Scientist: The target is a bacterial PARCEL domain-containing protein: MFKGAKTFSQPLNNWNTSNVTNMEYMFYGAKNFNQPIGNWNTSNVTNMEHMFDDAVSFNQDLSKWNTSKVINKHNQNIGFVNPNWKPKHQPQFNK

The starting antibody Fv, numbered sequentially along each chain, is: VH: QVQLVQSGAEVKKPGSSVKVSCKASGGFSEFARLSWVRQAPGQGLEWMGGIGLLTGNTNYAQKFQGRVTITADESSAYMELSSLRSEDTAVYYCATQEFRYPHYYFDYWGQGTLVTVSS VL: DIQMTQSPSTLSASVGDRVTITCRASQNILSMLAWYQQKPGKAPNLLIYKADILHTGVPSRFSGSGSGTEFTLTISSLQPDDLATYYCQQRRRPYTFGQGTKVEVK

Here is the predicted structure of the unmutated complex.
Amino acid sequence: MFKGAKTFSQPLNNWNTSNVTNMEYMFYGAKNFNQPIGNWNTSNVTNMEHMFDDAVSFNQDLSKWNTSKVINKHNQNIGFVNPNWKPKHQPQFNK
Amino acid sequence: QVQLVQSGAEVKKPGSSVKVSCKASGGFSEFARLSWVRQAPGQGLEWMGGIGLLTGNTNYAQKFQGRVTITADESSAYMELSSLRSEDTAVYYCATQEFRYPHYYFDYWGQGTLVTVSS
Amino acid sequence: DIQMTQSPSTLSASVGDRVTITCRASQNILSMLAWYQQKPGKAPNLLIYKADILHTGVPSRFSGSGSGTEFTLTISSLQPDDLATYYCQQRRRPYTFGQGTKVEVK
């Protein structure tokens, strides 16, 4: 959990996420976080709620994330506080 | 009960600045973000920007970028709007939400502060 | 920005009537929609969040539905206390409100 962290000192794009099931609050308050994590394996993730809440700089393309196990629509509120983060680049639900 | 109490009404001239305050009676420790929302007379609601109360992170609507500054301490938040125009005449609300999930939307509102900009 | 369009702009109904207000988003907002009630001279109050969840203390005659781009607020039996302007708000791309629906009693 990176909740409340404003910066990260290491690249996360190579992190093995294949066994991660819960990403709730993972980048909460991460003011400067904007790493290219679009290649993460999210196939086992069931909860992304508030993942980017207060992450005011994040705007990477996550449109290819597998969201098939995030089926509870209340777990789809991932945090959309950056005005420049276009919906087409956000995780796509309801496929 | 949480109350958000705002500073009093202001009359300003075009080109000046205004700073509106918002105070939580028990402080901000139970809230995640505070936003400023304005409402021109007879008009709808317009979000201006917000601040993370734990983190100090700010975000602003593009319309107000460069003119609005939002700050906060443990119990008070402030919104300063510069280069005022007559179109900025409005009631300015602070609004916030509890840290508890999953019902985070604007569930607490200040009473509003009327700012009148007249030439 | 995601534009939120409410209809109707003004609605006149009798006490006891079923009232329906719609809100349409210009882009998919999932279920990231709230409804607010604003009485004259007062700040807005949260009624419904996540499209269909009643906020604590809100009477059960209020309900919300919808997802994606189309959303509905329903008052099953209008009461005098429900005279207000109602706003929808999306949270997918911070934050836009509908233009409001004013509910009046005949």
């Amino acid at each position: 959990m990176f909740k409340g962290a404003k910066t990260f000192s290491q690249p996360l794009n190579n992190w093995n996420t294949s066994n991660v099931t819960n990403m709730e609050y993972m980048f909460y308050g991460a003011k400067n976080f904007n790493q290219p994590i679009g290649n993460w394996n999210t196939s086992n993730v069931t909860n992304m709620e508030h993942m980017f809440d207060d992450a005011v700089s994040f705007n990477q393309d996550l449109s290819k994330w597998n969201t098939s196990k995030v089926i509870n629509k209340h777990n789809q509120n991932i945090g959309f506080v950056n005005p420049n983060w276009k919906p087409k680049h956000q995780p796509q639900f309801n496929k | 009960q949480v109350q958000l109490v705002q500073s009093g009404a202001e009359v300003k001239k075009p080109g000046s600045s205004v700073k509106v305050s918002c105070k939580a009676s028990g402080g901000f420790s139970e809230f995640a973000r505070l936003s400023w929302v304005r409402q021109a007379p007879g008009q709808g609601l317009e979000w201006m920007g917000g601040i993370g109360l734990l983190t100090g992170n700010t975000n602003y609507a593009q319309k107000f970028q460069g003119r609005v500054t939002i700050t906060a301490d443990e119990s008070s938040a402030y919104m300063e709007l510069s280069s005022l125009r007559s179109e900025d005449t409005a009631v300015y609300y602070c609004a916030t939400q509890e840290f508890r999930y999953p019902h985070y939307y604007f569930d607490y509102w200040g009473q509003g502060t009327l700012v009148t900009v007249s030439s | 920005d995601i534009q939120m369009t409410q209809s109707p702009s003004t609605l006149s109904a009798s006490v006891g009537d079923r009232v329906t207000i719609t809100c349409r988003a210009s882009q998919n907002i999932l279920s990231m929609l709230a409804w607010y009630q604003q009485k004259p001279g007062k700040a807005p109050n949260l009624l419904i969040y996540k499209a269909d969840i009643l906020h604590t203390g809100v009477p059960s005659r209020f309900s919300g539905s919808g997802s994606g781009t189309e959303f509905t607020l329903t008052i099953s039996s209008l009461q005098p206390d429900d005279l207000a302007t109602y706003y929808c708000q999306q949270r997918r791309r911070p934050y836009t409100f509908g233009q409001g629906t004013k509910v009046e009693v005949k």

Colleague: The complexes are modeled, and every binding outcome is a prediction drawn from them rather than a measurement.

Scientist: What does the first round, VL S31A+M32I, do?

Colleague: It is computed to be favorable and becomes the reference, the design we build on and compare against. These CDR-L1 positions still rest against target K73 and N77, respectively. The pose shifts, sacrificing some hydrogen bonds but bringing VL L30 against target Q76 and VL R93 against target P87. The benefit may lie in that repositioning.

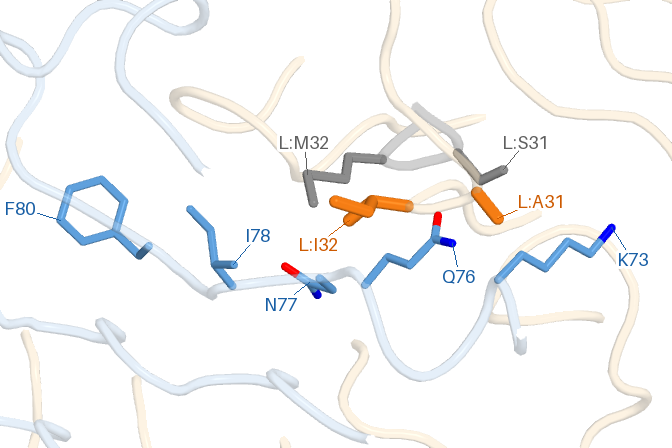
VL S31A+M32I near target K73, Q76 and N77, with old side chains gray, new ones orange and target residues blue. Here and below, any dashes link polar atoms that lie close in one sampled model; only those that persist from model to model count as bonds in the text.

Scientist: What about VH P102G + VL P94L?

Colleague: That pair is computed to be strongly unfavorable. Neither proline has a steady contact, whereas the CDR-H3 glycine makes backbone hydrogen bonds to target Y25 and H50, and the CDR-L3 leucine meets target F80. However, VH F99 loses its backbone hydrogen bond to target Y25. The rigid prolines may maintain useful loop shapes.

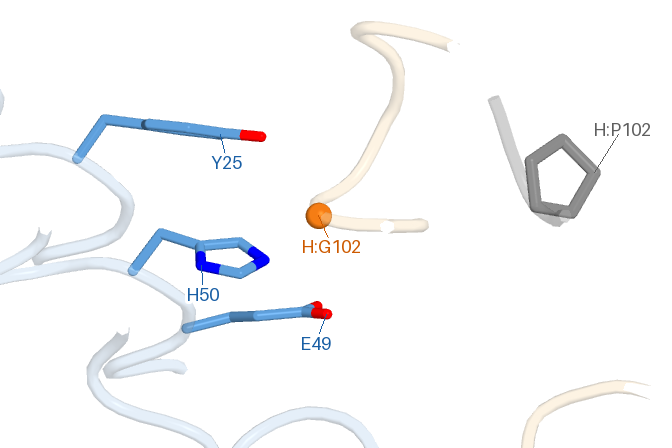
VH P102G near target Y25, E49 and H50, with the old binder overlaid on the new pose.

Scientist: And VH T55Y+R100E?

Colleague: The computed effect is very unfavorable, with no reliable pose. In the reference, VH T55 in CDR-H2 hydrogen-bonds to target D54, and VH R100 in CDR-H3 lies against target Y25. Tyrosine may be too bulky, and glutamate may be repelled by nearby target E24.

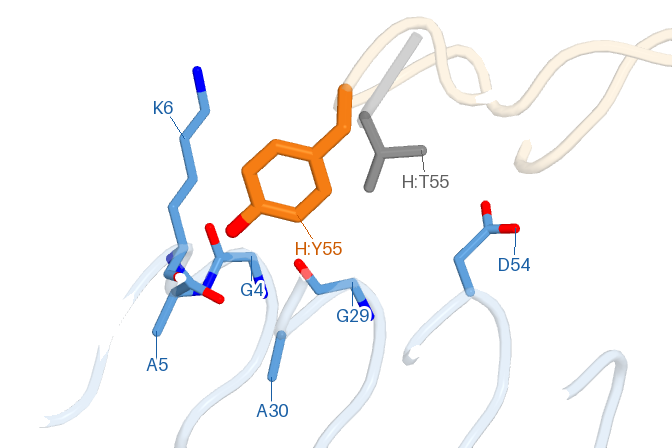
VH T55Y overlaid on the earlier pose, near target K6, G29 and D54.

Scientist: How does VL A31S+R91L+Y95E fare?

Colleague: It too is computed to be highly unfavorable, and its placement is uncertain. Beforehand, VL A31 contacts target K73, while in CDR-L3, VL Y95 grazes target F80 and VL R91 has no steady partner. These modest contacts don't explain so large a setback.

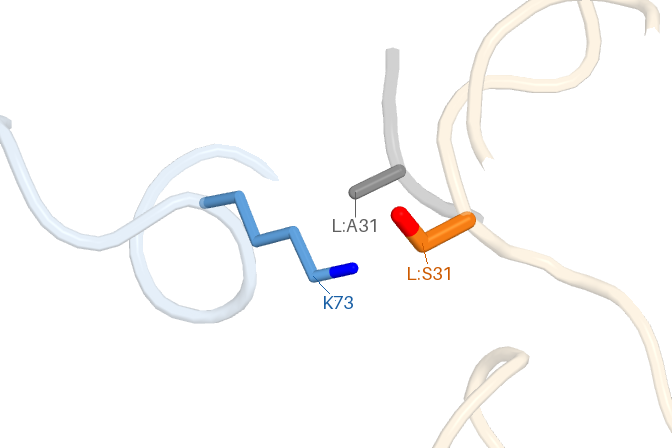
VL A31S beside target K73.

Scientist: What happens with VH L54R + VL D52K?

Colleague: This round is computed to be unfavorable. VL D52 in CDR-L2 forms a salt bridge with target K73 and a hydrogen bond with target H74. Lysine loses both, plausibly through charge repulsion. In CDR-H2, arginine only brushes target Y28, which leucine packs against, and the pose moves.

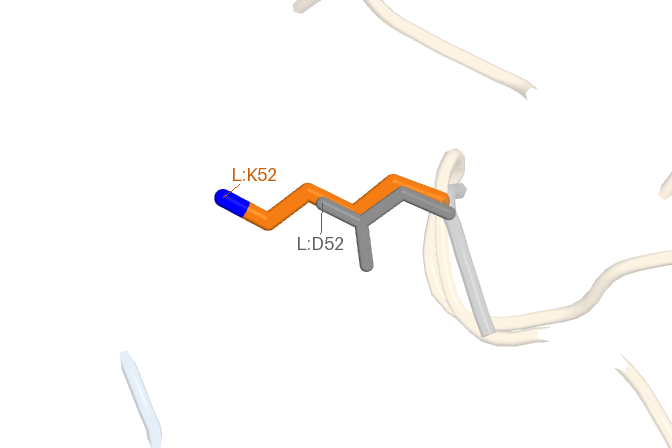
VL D52K, with the old binder overlaid on the new pose and no target residue close enough to draw.

Scientist: And VH R33V+N59R?

Colleague: Also unfavorable, as computed. The new CDR-H2 arginine keeps asparagine's contact with target F80 and reaches target P83 and the V81 backbone. But valine in CDR-H1 gives up VH R33's salt bridge to target D54 and its packing against target F80, and the pose shifts. Losing that charge pair probably outweighs the gains.

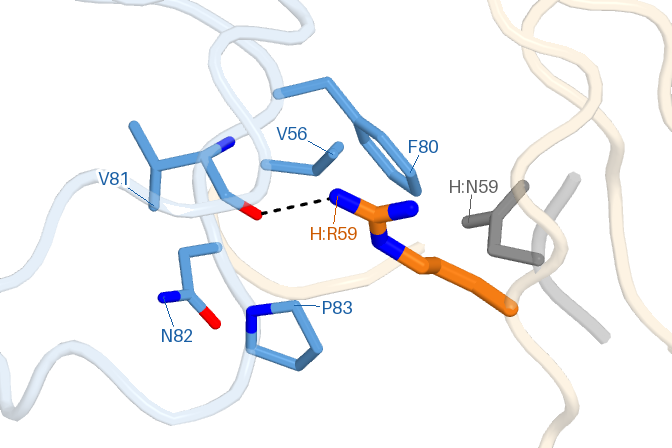
VH N59R near target F80, V81 and P83.

Scientist: What comes of VH G52S+Y104T + VL A31S?

Colleague: The combination is computed to be unfavorable. VH S52 in CDR-H2 gains a hydrogen bond to target D54, VL S31 only skims target K73, and VH 104 in CDR-H3 has no steady contact either way. The binder resettles, making new contacts but losing those between VH F99 and target Y25, which may matter more.

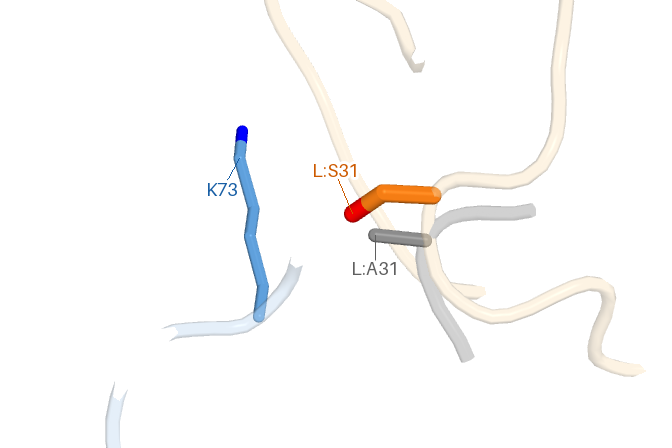
VL A31S next to target K73.

Scientist: How about VH N57H + VL Y95F?

Colleague: It is computed to be markedly unfavorable. Histidine in CDR-H2 keeps contact with target V56 and adds target F80, but lacks asparagine's hydrogen bond to the target D54 backbone. VL F95 loses tyrosine's faint touch on target F80. The pose shifts, again breaking VH F99's hydrogen bond to target Y25. Either substitution could be responsible.

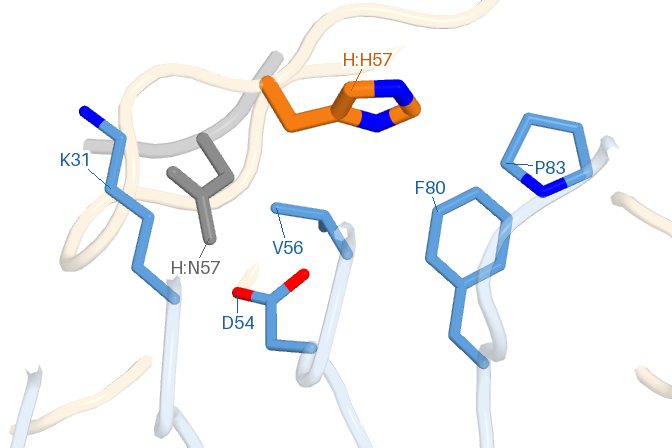
VH N57H near target D54, V56 and F80.

Scientist: What does VH R33K + VL I53S give?

Colleague: A strongly unfavorable computed result, without a dependable pose. Lysine keeps the charge, but may not reproduce how arginine engages target D54 and F80. Serine in CDR-L2 removes the hydrophobic bulk resting on target H74.

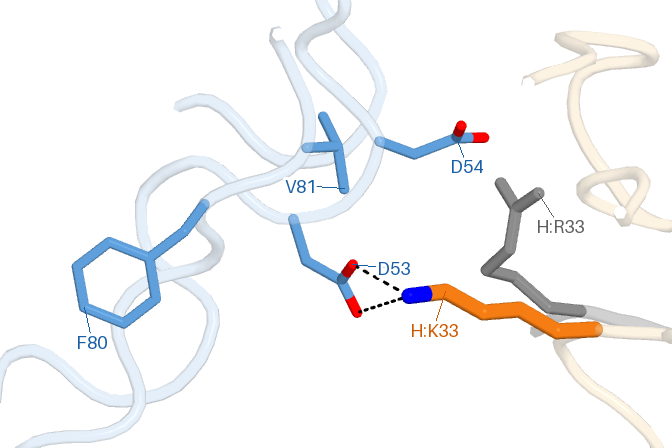
VH R33K near target D53, D54 and F80.

Scientist: And VH N57I + VL I53L+R91Q?

Colleague: This set is computed to be favorable and becomes the reference. VH I57 trades the hydrogen bond to the target backbone for packing against target K31, D54 and V56, suggesting that an aliphatic side chain suits this patch. VL L53 stays on target H74, and VL 91 still has no steady partner. Elsewhere, VH H103 gains a hydrogen bond to target E49. No single substitution can take the credit.

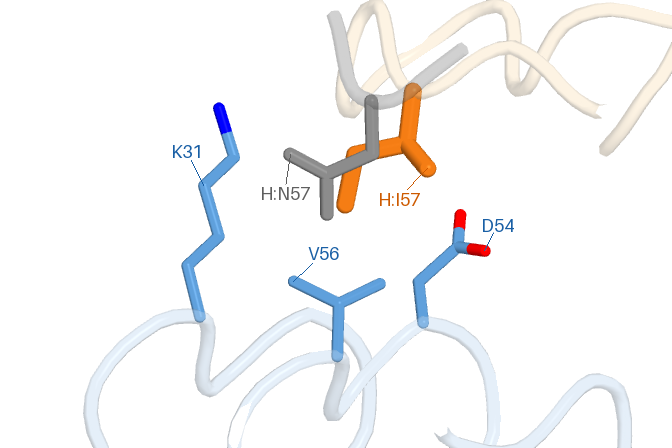
VH N57I among target K31, D54 and V56.

Scientist: What is the effect of VH L54F + VL R93L?

Colleague: It is computed to be unfavorable. Phenylalanine only grazes target Y28, as leucine now does. The CDR-L3 substitution swaps a faint touch on target P83 for packing against target F80, while VH N59 loses its own contact there. The contacts offer no clear explanation.

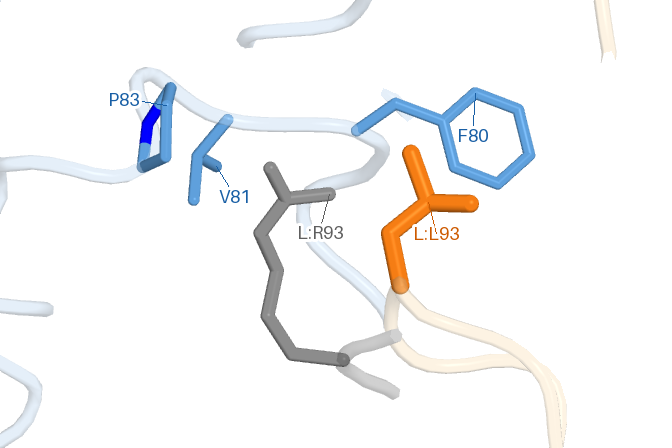
VL R93L near target F80, V81 and P83.

Scientist: How does VH R33V+F99W+R100V turn out?

Colleague: It is computed to be very unfavorable, and no trustworthy pose emerges. Valine at VH 33 cannot form the salt bridge to target D54, and tryptophan may overfill phenylalanine's place against target Y25 and Y28. VH R100 only skims target Y25 beforehand, so its part is unclear.

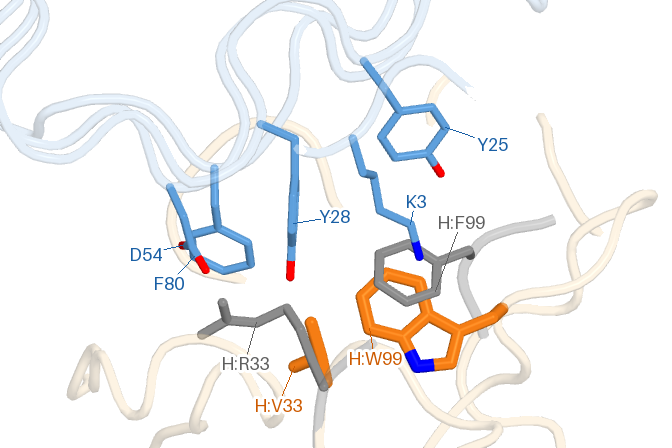
VH R33V+F99W overlaid on the earlier pose, near target Y25, Y28, D54 and F80.

Scientist: What about VL L30Y+R93Y?

Colleague: The pair is computed to be favorable and is carried forward as the reference. Leucine in CDR-L1 contacts target Q76 and F93; tyrosine keeps the latter contact and hydrogen-bonds to that residue's backbone. VL Y93 settles against target P83, which arginine hardly reaches. Aromatic rings often sit well on proline, so both substitutions may help, although VH I57 loses contact with target K31.

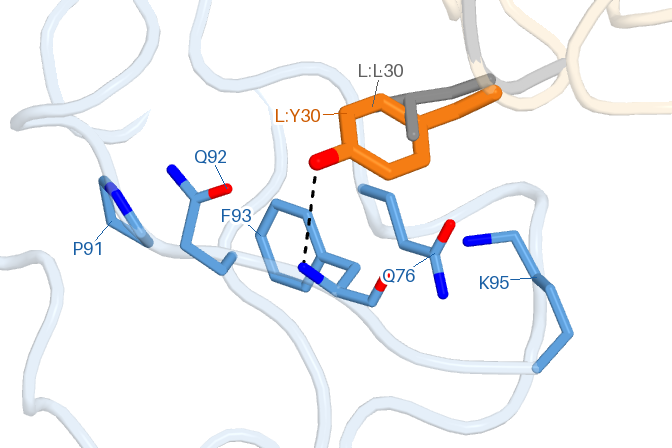
VL L30Y near target Q76, Q92 and F93.

Scientist: And VL R92K+P94L?

Colleague: Those CDR-L3 substitutions are computed to be unfavorable. Arginine brushes target P87 and Q90, lysine only the latter, and leucine adds just a glancing contact with target F80. Despite gains elsewhere, VH H103 loses its hydrogen bond to target E49. That loss, or a looser loop without proline, may be the cost.

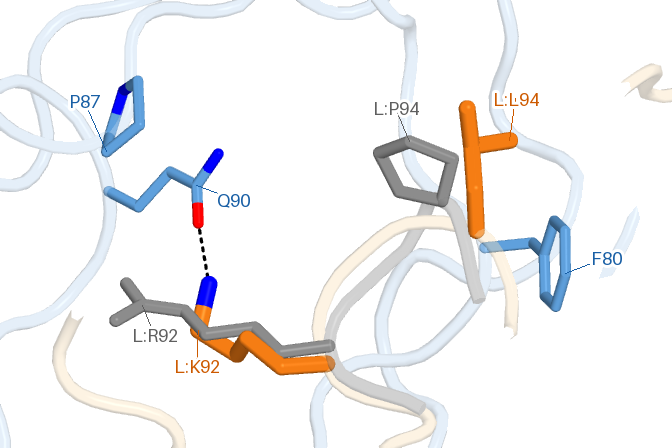
VL R92K+P94L near target F80, P87 and Q90.

Scientist: What does VH L54V+Y104P do?

Colleague: The computed outcome is unfavorable. Valine sits more closely against target Y28 than leucine does. But VH Y104 now lies against target H50 and D53, hydrogen-bonding to the latter, and proline keeps none of this. VH H103 also loses its bond to target E49, suggesting that proline disturbs CDR-H3.

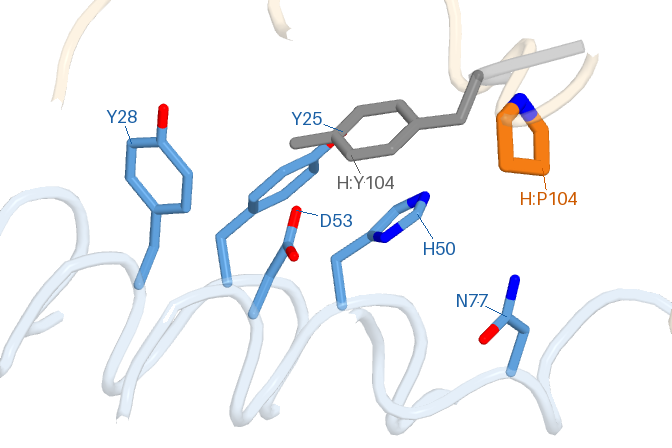
VH Y104P near target Y25, H50 and D53.

Scientist: Which design is best overall?

Colleague: The one carrying VH N57I + VL L30Y+S31A+M32I+I53L+R91Q+R93Y. It is computed to be far more favorable than the start, with a confidently modeled interface: VH: QVQLVQSGAEVKKPGSSVKVSCKASGGFSEFARLSWVRQAPGQGLEWMGGIGLLTGITNYAQKFQGRVTITADESSAYMELSSLRSEDTAVYYCATQEFRYPHYYFDYWGQGTLVTVSS VL: DIQMTQSPSTLSASVGDRVTITCRASQNIYAILAWYQQKPGKAPNLLIYKADLLHTGVPSRFSGSGSGTEFTLTISSLQPDDLATYYCQQQRYPYTFGQGTKVEVK

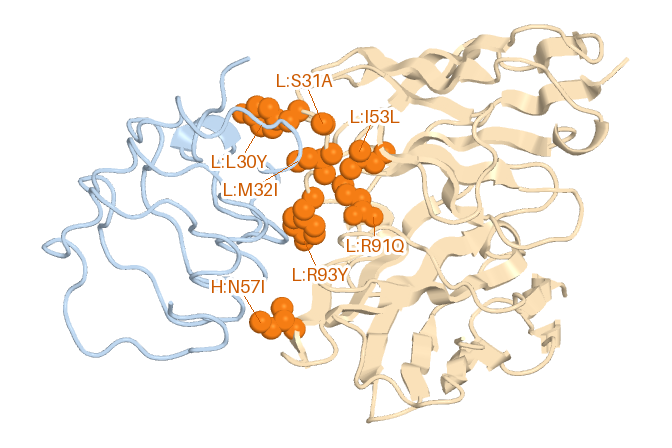
The final complex, with the target pale blue, the binder pale orange and side chains that differ from the start as orange spheres.

Scientist: So what does this target want from a binder?

Colleague: The predictions favor matched charges: VH R33 with target D54, VL D52 with target K73, and VL K50, never varied, with target E49. They favor aromatics at VH 99 against target Y25 and Y28, VH 104 against target H50 and D53, VL 30 against target F93, and VL 93 against target P83. Aliphatic side chains appear to suit VH 57, VL 32 and VL 53, with alanine at VL 31 and a small hydrogen-bonding threonine at VH 55.

Because the substitutions come in groups, each preference is an inference. Still, the predictions argue against replacing VH R33, reversing the charge at VL 52, removing the prolines at VH 102 and VL 94, or adding contacts at the expense of VH F99's backbone hydrogen bond to target Y25.